# Mutating a minibinder against a heavy-metal-associated domain

We began with a 92-residue minibinder whose second and third helices lay against a heavy-metal-associated domain-containing protein from Actinomycetes.

The target: MSSATYTVSGMTCGHCVGSVKSEVGKIAGVTGVDVDLATDKVTVTANESVEEARVRDAVEEAGYELVSA

The starting design: SLNGRIATLRAKLKEAKGRIEETKAKVEAVKAAGADVDEAQDVIMDGSNKANTLEKFVNRLEKAPDEAWLEKLERVLQKIENAIEETLALLQ

Computed backbone of the complex, before any changes:
Amino acid sequence: MSSATYTVSGMTCGHCVGSVKSEVGKIAGVTGVDVDLATDKVTVTANESVEEARVRDAVEEAGYELVSA
Amino acid sequence: SLNGRIATLRAKLKEAKGRIEETKAKVEAVKAAGADVDEAQDVIMDGSNKANTLEKFVNRLEKAPDEAWLEKLERVLQKIENAIEETLALLQ
């Protein structure tokens, strides 16, 4: 079980939370996605290691940008 | 061609950004008339933020063309256009 937190810019409301959760949740091995709009953090919980590149790709597909902390 | 599709994407993004500003103005007019526009405002602001992000991505795409990246950005543009239509529908 792994957990990693990413900063994602461009999220403003509950509507974008659903989009991010949907796209990131498609990544193989992901078991949970938590979005904190107050801090712009997305926490990805998975039963195996997930590459940042795959998370970045999913975030971009949702229409947002993954940024370094 | 790939470059032609990129130019089309840029043109569509420019048009969508204009529609976003028009749609924002409509939301404000309906709000001023006394209606509750919270959901419509939320949707169009999300669309506006996605358009700003897409602008950055299109700038990068023009410098380093890539077909898979282009296809992703085309899908993001469609989501922006959908947000415009959803906002307009909420104002009815």
């Amino acid at each position: 079980m792994s957990s990693a937190t990413y900063t994602v810019s461009g999220m403003t409301c509950g509507h974008c939370v659903g989009s991010v959760k949907s796209e990131v949740g498609k990544i193989a091995g992901v078991t949970g996605v938590d979005v904190d709009l107050a801090t712009d953090k997305v926490t990805v919980t998975a039963n195996e290691s997930v590459e940042e590149a795959r998370v970045r790709d999913a975030v971009e597909e949702a229409g947002y940008e993954l940024v370094s902390a | 061609s790939l470059n032609g599709r990129i130019a089309t994407l840029r043109a569509k993004l420019k048009e969508a950004k204009g529609r976003i500003e028009e749609t924002k103005a409509k939301v404000e007019a309906v709000k001023a008339a006394g209606a509750d526009v919270d959901e419509a405002q939320d949707v169009i602001m999300d669309g506006s933020n996605k358009a700003n992000t897409l602008e950055k991505f299109v700038n990068r795409l023009e410098k380093a063309p890539d077909e898979a990246w282009l296809e992703k950005l085309e899908r993001v543009l469609q989501k922006i256009e959908n947000a415009i239509e959803e906002t307009l529908a909420l104002l009815q």

Every structure and binding change here was computed rather than measured, reflecting a model's assessment of each interface.

Along binder helix 2, D46, K50, T53 and F57 gathered around target Y64, N49 hydrogen-bonded to target T12, and K56 and R60 formed salt bridges with target E65. On helix 3, K72, R75 and K79 met the target's acidic E23, D57, E60 and E61, while W69 and V76 added packing.

## V76P

For the V76P mutant, predicted binding deteriorated sharply. The valine on helix 3 had rested against target E61 and G63, and with proline the binder could not be placed reliably. Proline lacks the backbone hydrogen that a helix needs, so it probably distorted helix 3. We kept the valine.

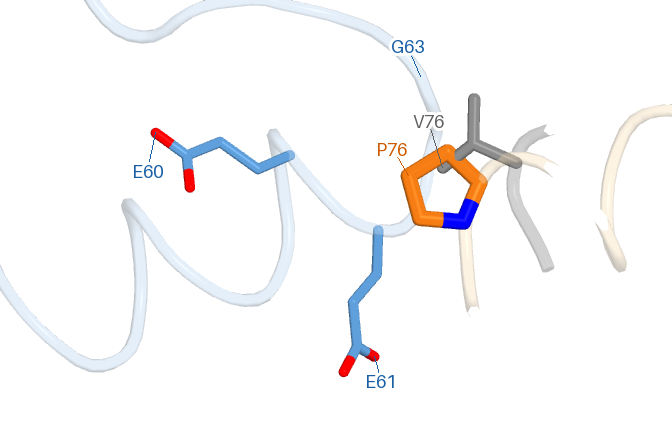
V76P beside target E60, E61 and G63, with the old side chain gray, the new one orange and target residues blue. Here and below, any dashes link polar atoms that lie close in one sampled model; a bond that most other predictions lack is treated as absent in the text.

## T53Y

There was reason to expect that T53Y made binding much weaker. The threonine on helix 2 had sat against target Y64, whereas the mutant had no convincing docked position. An aromatic ring was probably too bulky here, and the starting design remained the current lead.

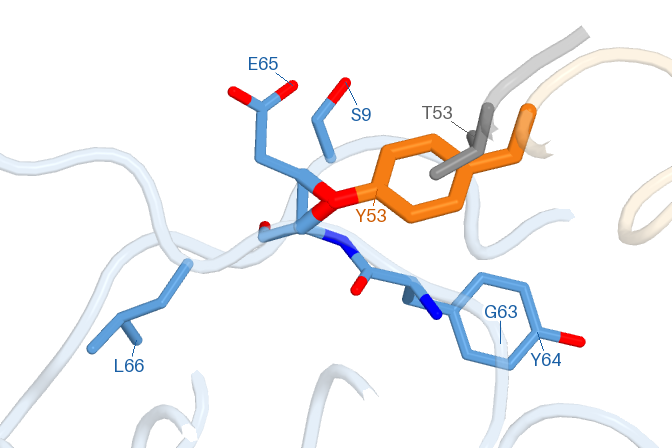
T53Y with target S9, G63, Y64, E65 and L66.

## W69F, K72R and K79E

Together, W69F, K72R and K79E were predicted to render the binder far less potent than the current lead. On helix 3, W69 had touched target E60, K72 had paired with target D57 and E60, and K79 with target E23. No dependable complex emerged. Reversing a charge beside acidic residues was a plausible cause, but we could not single out any mutation, and kept none.

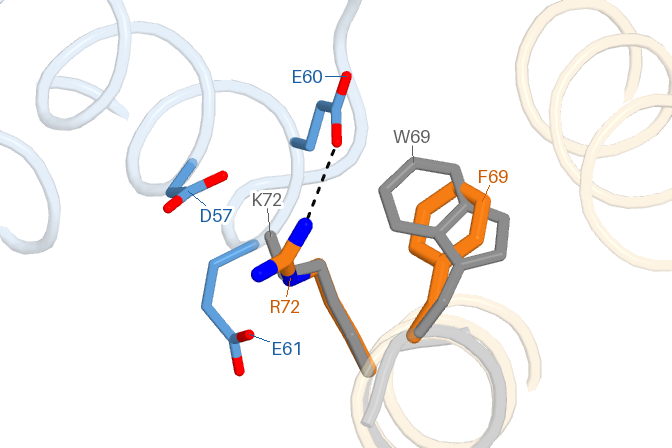
K72R and W69F near target D57, E60 and E61.

## T53I

In this binder, T53I boosted predicted binding. Isoleucine leaned on target Y64 just as threonine had. It retained the branched shape while exchanging a hydroxyl for hydrocarbon, which probably suited the aromatic ring better. This mutant became the current lead.

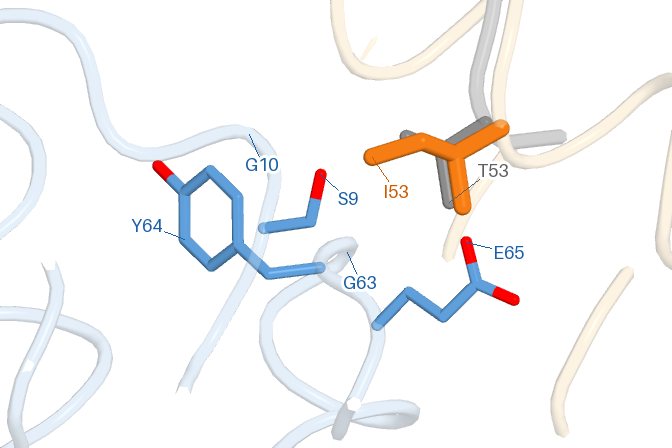
T53I beside target Y64 and nearby loop residues.

## R60N

For the R60N mutant, predicted binding persisted essentially unchanged. This helix 2 position lost its salt bridge to target E65, and binder W69 lost contact with target E60. Neither seemed essential, perhaps because other binder residues also engaged those glutamates. We retained R60.

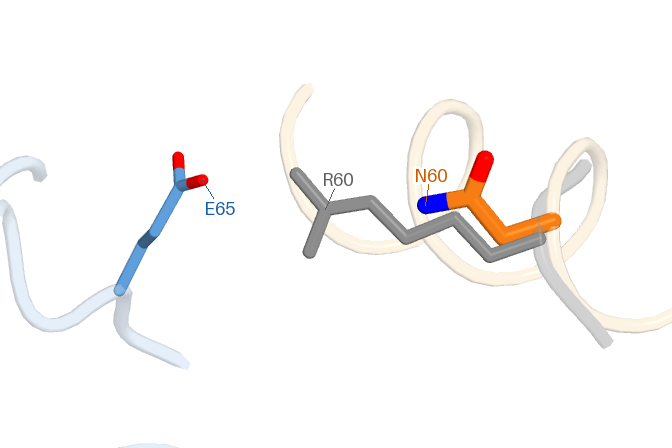
R60N with target E65.

## K72N

We had reason to expect far weaker binding with K72N. The lysine had formed salt bridges with target D57 and E60, hydrogen-bonded to the D57 backbone, and lain against E60 and E61. With the shorter, neutral asparagine, the binder's placement became uncertain, suggesting that charge and reach mattered here. K72 stayed.

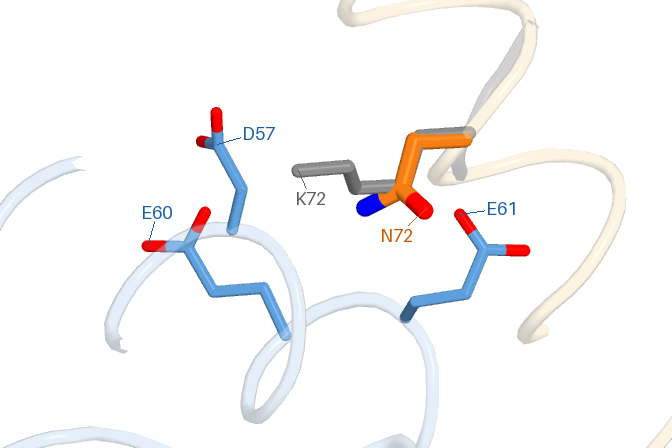
K72N laid onto the earlier design's pose, beside target D57, E60 and E61.

## D38K, W69K and E81R

The combination of D38K, W69K and E81R was predicted to make the binder more potent. Position 38 on helix 2 and position 81 on helix 3 had no lasting target contact before or after, and position 69 gave up its contact with target E60. Direct contacts therefore did not explain the gain. All three mutations made the binder more positive, which may have suited this acidic target. They entered the current lead together.

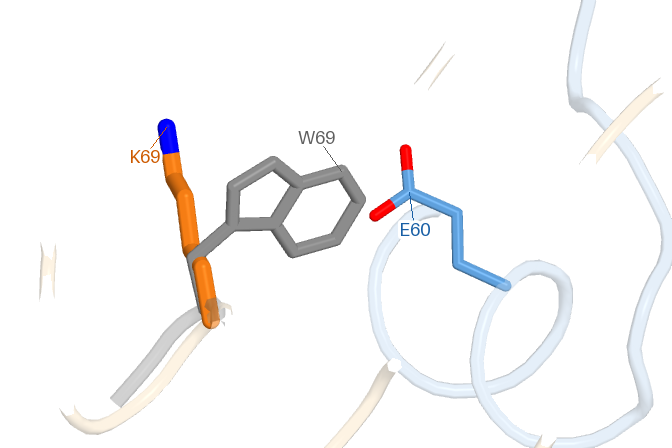
W69K near target E60.

## K17R

K17R did not appreciably alter modelled binding. This swap on helix 1 preserved the charge, and neither side chain engaged the target. We left it out.

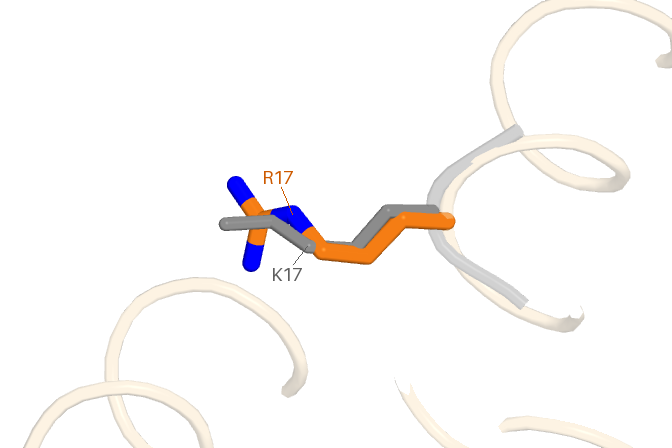
K17R, with no target residue close enough to draw.

## I53M

For the I53M mutant, computed binding deteriorated greatly. Where isoleucine had met target Y64, methionine lay against target S9 and E65 instead. The longer, flexible chain apparently fitted differently, so hydrophobicity alone seemed insufficient. We kept isoleucine.

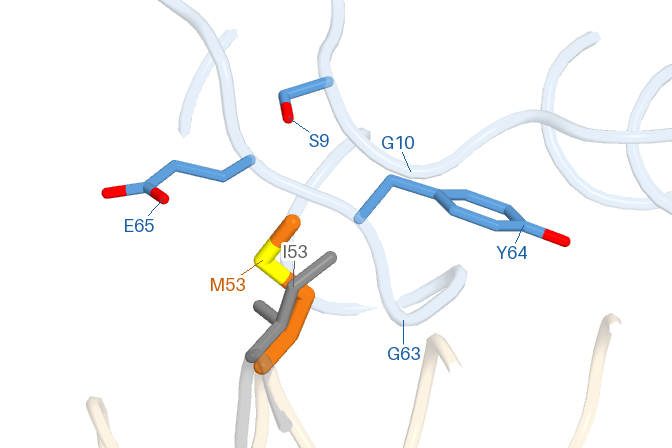
I53M among target S9, G10, G63, Y64 and E65.

## F57A

There was reason to expect that F57A made binding weaker. The ring on helix 2 had covered target E60 and E65, and alanine reached neither. Binder I53 picked up a contact with target E65, apparently too little to replace the lost surface. F57 remained.

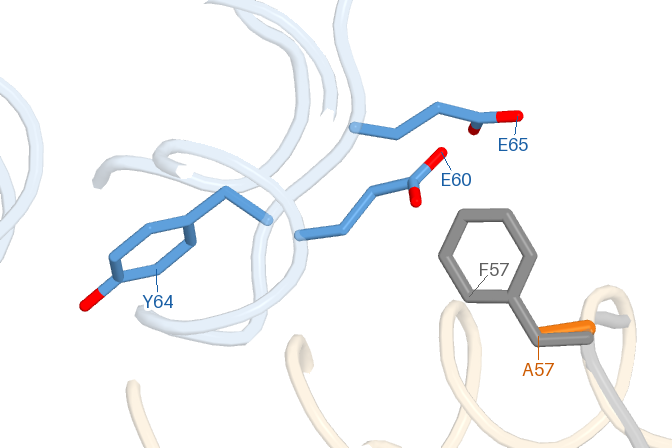
F57A with target E60, Y64 and E65.

## I20V, I53T and R81E

Together, I20V, I53T and R81E rendered the binder less potent than the current lead in the prediction. Threonine still touched target Y64, while position 20 on helix 1 and position 81 stayed out of contact. The decline agreed with the earlier preference for isoleucine at 53, although lost positive charge or altered internal packing could also have contributed. We discarded all three.

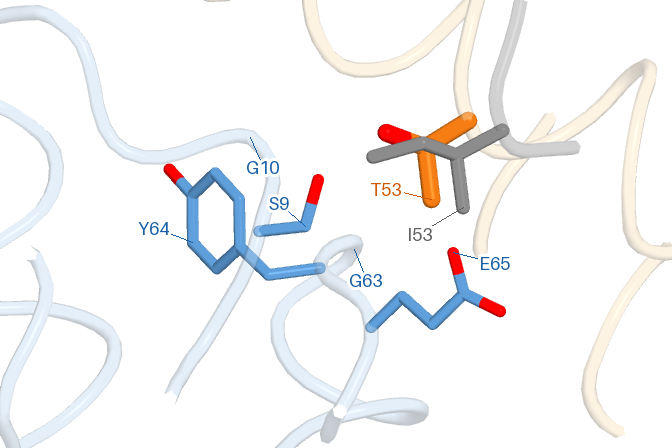
I53T beside target Y64 and nearby loop residues.

## E86Y

In this binder, E86Y left predicted binding about the same. The glutamate on helix 3 had only grazed target H15, and tyrosine found no lasting partner. Binder D46 gained packing against target Y64 without evident benefit, and the current lead stood.

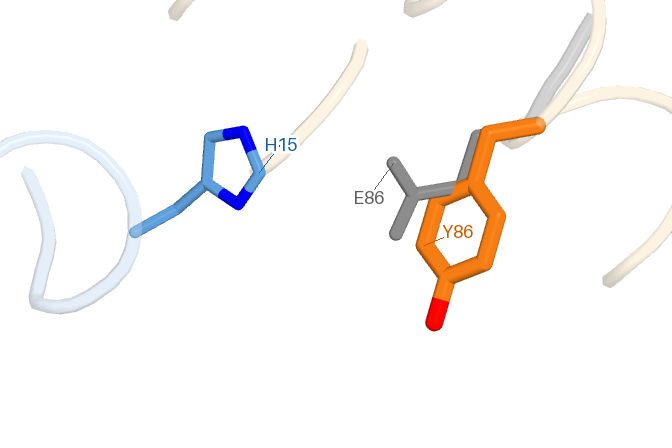
E86Y near target H15.

## N49S

For the N49S mutant, predicted binding improved. The asparagine on helix 2 had hydrogen-bonded to target T12, whereas serine bonded to the backbone of target G10. The smaller polar side chain may have fitted more comfortably against this loop. We carried it forward.

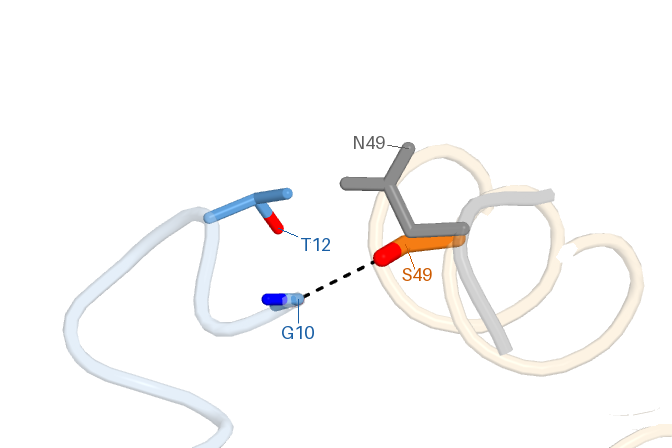
N49S with target G10 and T12.

## K50Y

K50Y was expected to make binding much weaker. The lysine on helix 2 had run along target G63 and Y64 and donated a hydrogen bond to the backbone of target A62. The mutant yielded no trustworthy arrangement, perhaps because a rigid ring could not follow the same narrow path. We kept K50.

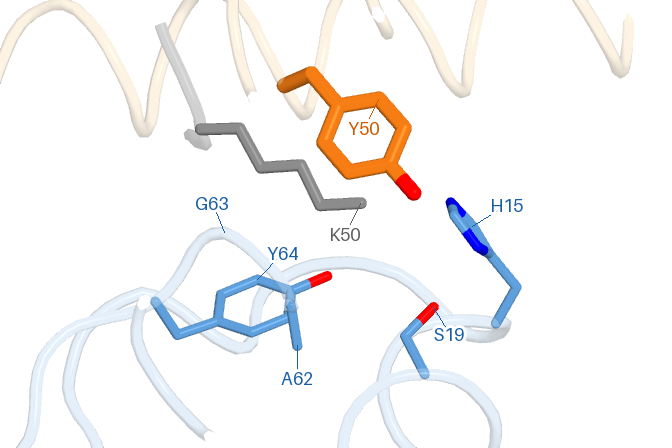
K50Y among target H15, S19, A62, G63 and Y64.

## M45Q

M45Q was predicted to render the binder more potent than the current lead. Methionine on helix 2 had only brushed target T12, but glutamine settled against it. Binder D46 also gained contact with target C16, while binder K79 lost a salt bridge to target E61. An amide may have suited this polar edge better, and the mutant became the current lead.

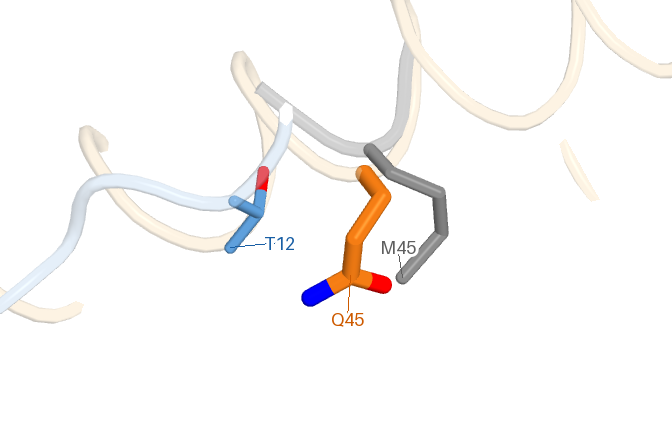
M45Q beside target T12.

## G18A

G18A made no real difference to computed binding. Alanine generally favors helices more than glycine does, but neither contacted the target from this spot on helix 1. We kept glycine.

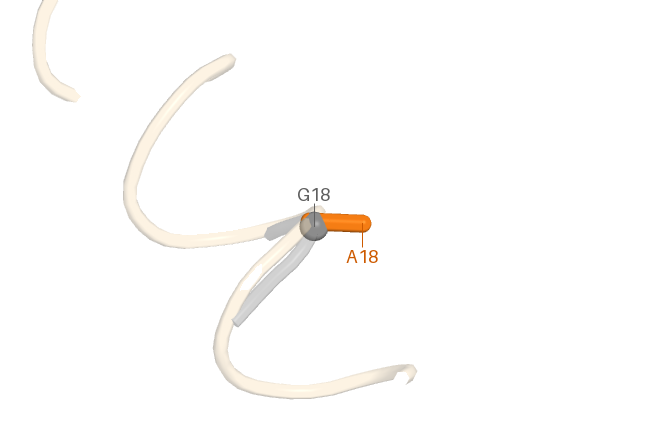
G18A, with no target residue near enough to show.

## The final design and what this target wants

The best design carried D38K, M45Q, N49S, T53I, W69K and E81R. Its interface was modelled with confidence, and its predicted binding was far better than at the start.

Its sequence: SLNGRIATLRAKLKEAKGRIEETKAKVEAVKAAGADVKEAQDVIQDGSSKANILEKFVNRLEKAPDEAKLEKLERVLQKIRNAIEETLALLQ

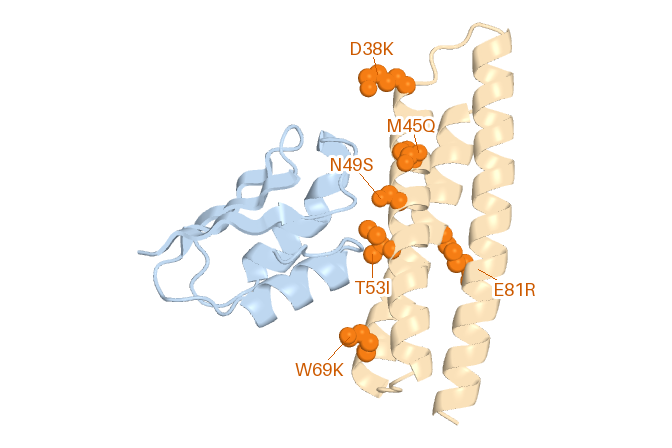
The final complex, with the target pale blue, the binder pale orange and side chains that differ from the start as orange spheres.

The predictions favored a close fit between binder helix 2 and the target loop around Y64. Binder position 53 did best with compact, branched, hydrophobic isoleucine, less well with threonine, and poorly with methionine or tyrosine. Beside it, slender lysine was preferred to tyrosine at 50, and a phenyl ring to alanine at 57. Toward target G10 and T12, polar side chains were favored, with serine at binder position 49 and glutamine at 45. Binder D42 lay against target C13 and H15, and binder D46 hydrogen-bonded to target Y64, though neither was varied.

On helix 3, the predictions favored a long, positive side chain at 72, facing target D57 and E60, with binder R75 and K79 engaging target E61. Extra positive charge elsewhere may have helped, while binder R60 and W69 appeared replaceable. The models argued against proline at 76, a short neutral residue at 72 and, less certainly, an acidic residue facing the target's own acidic patch.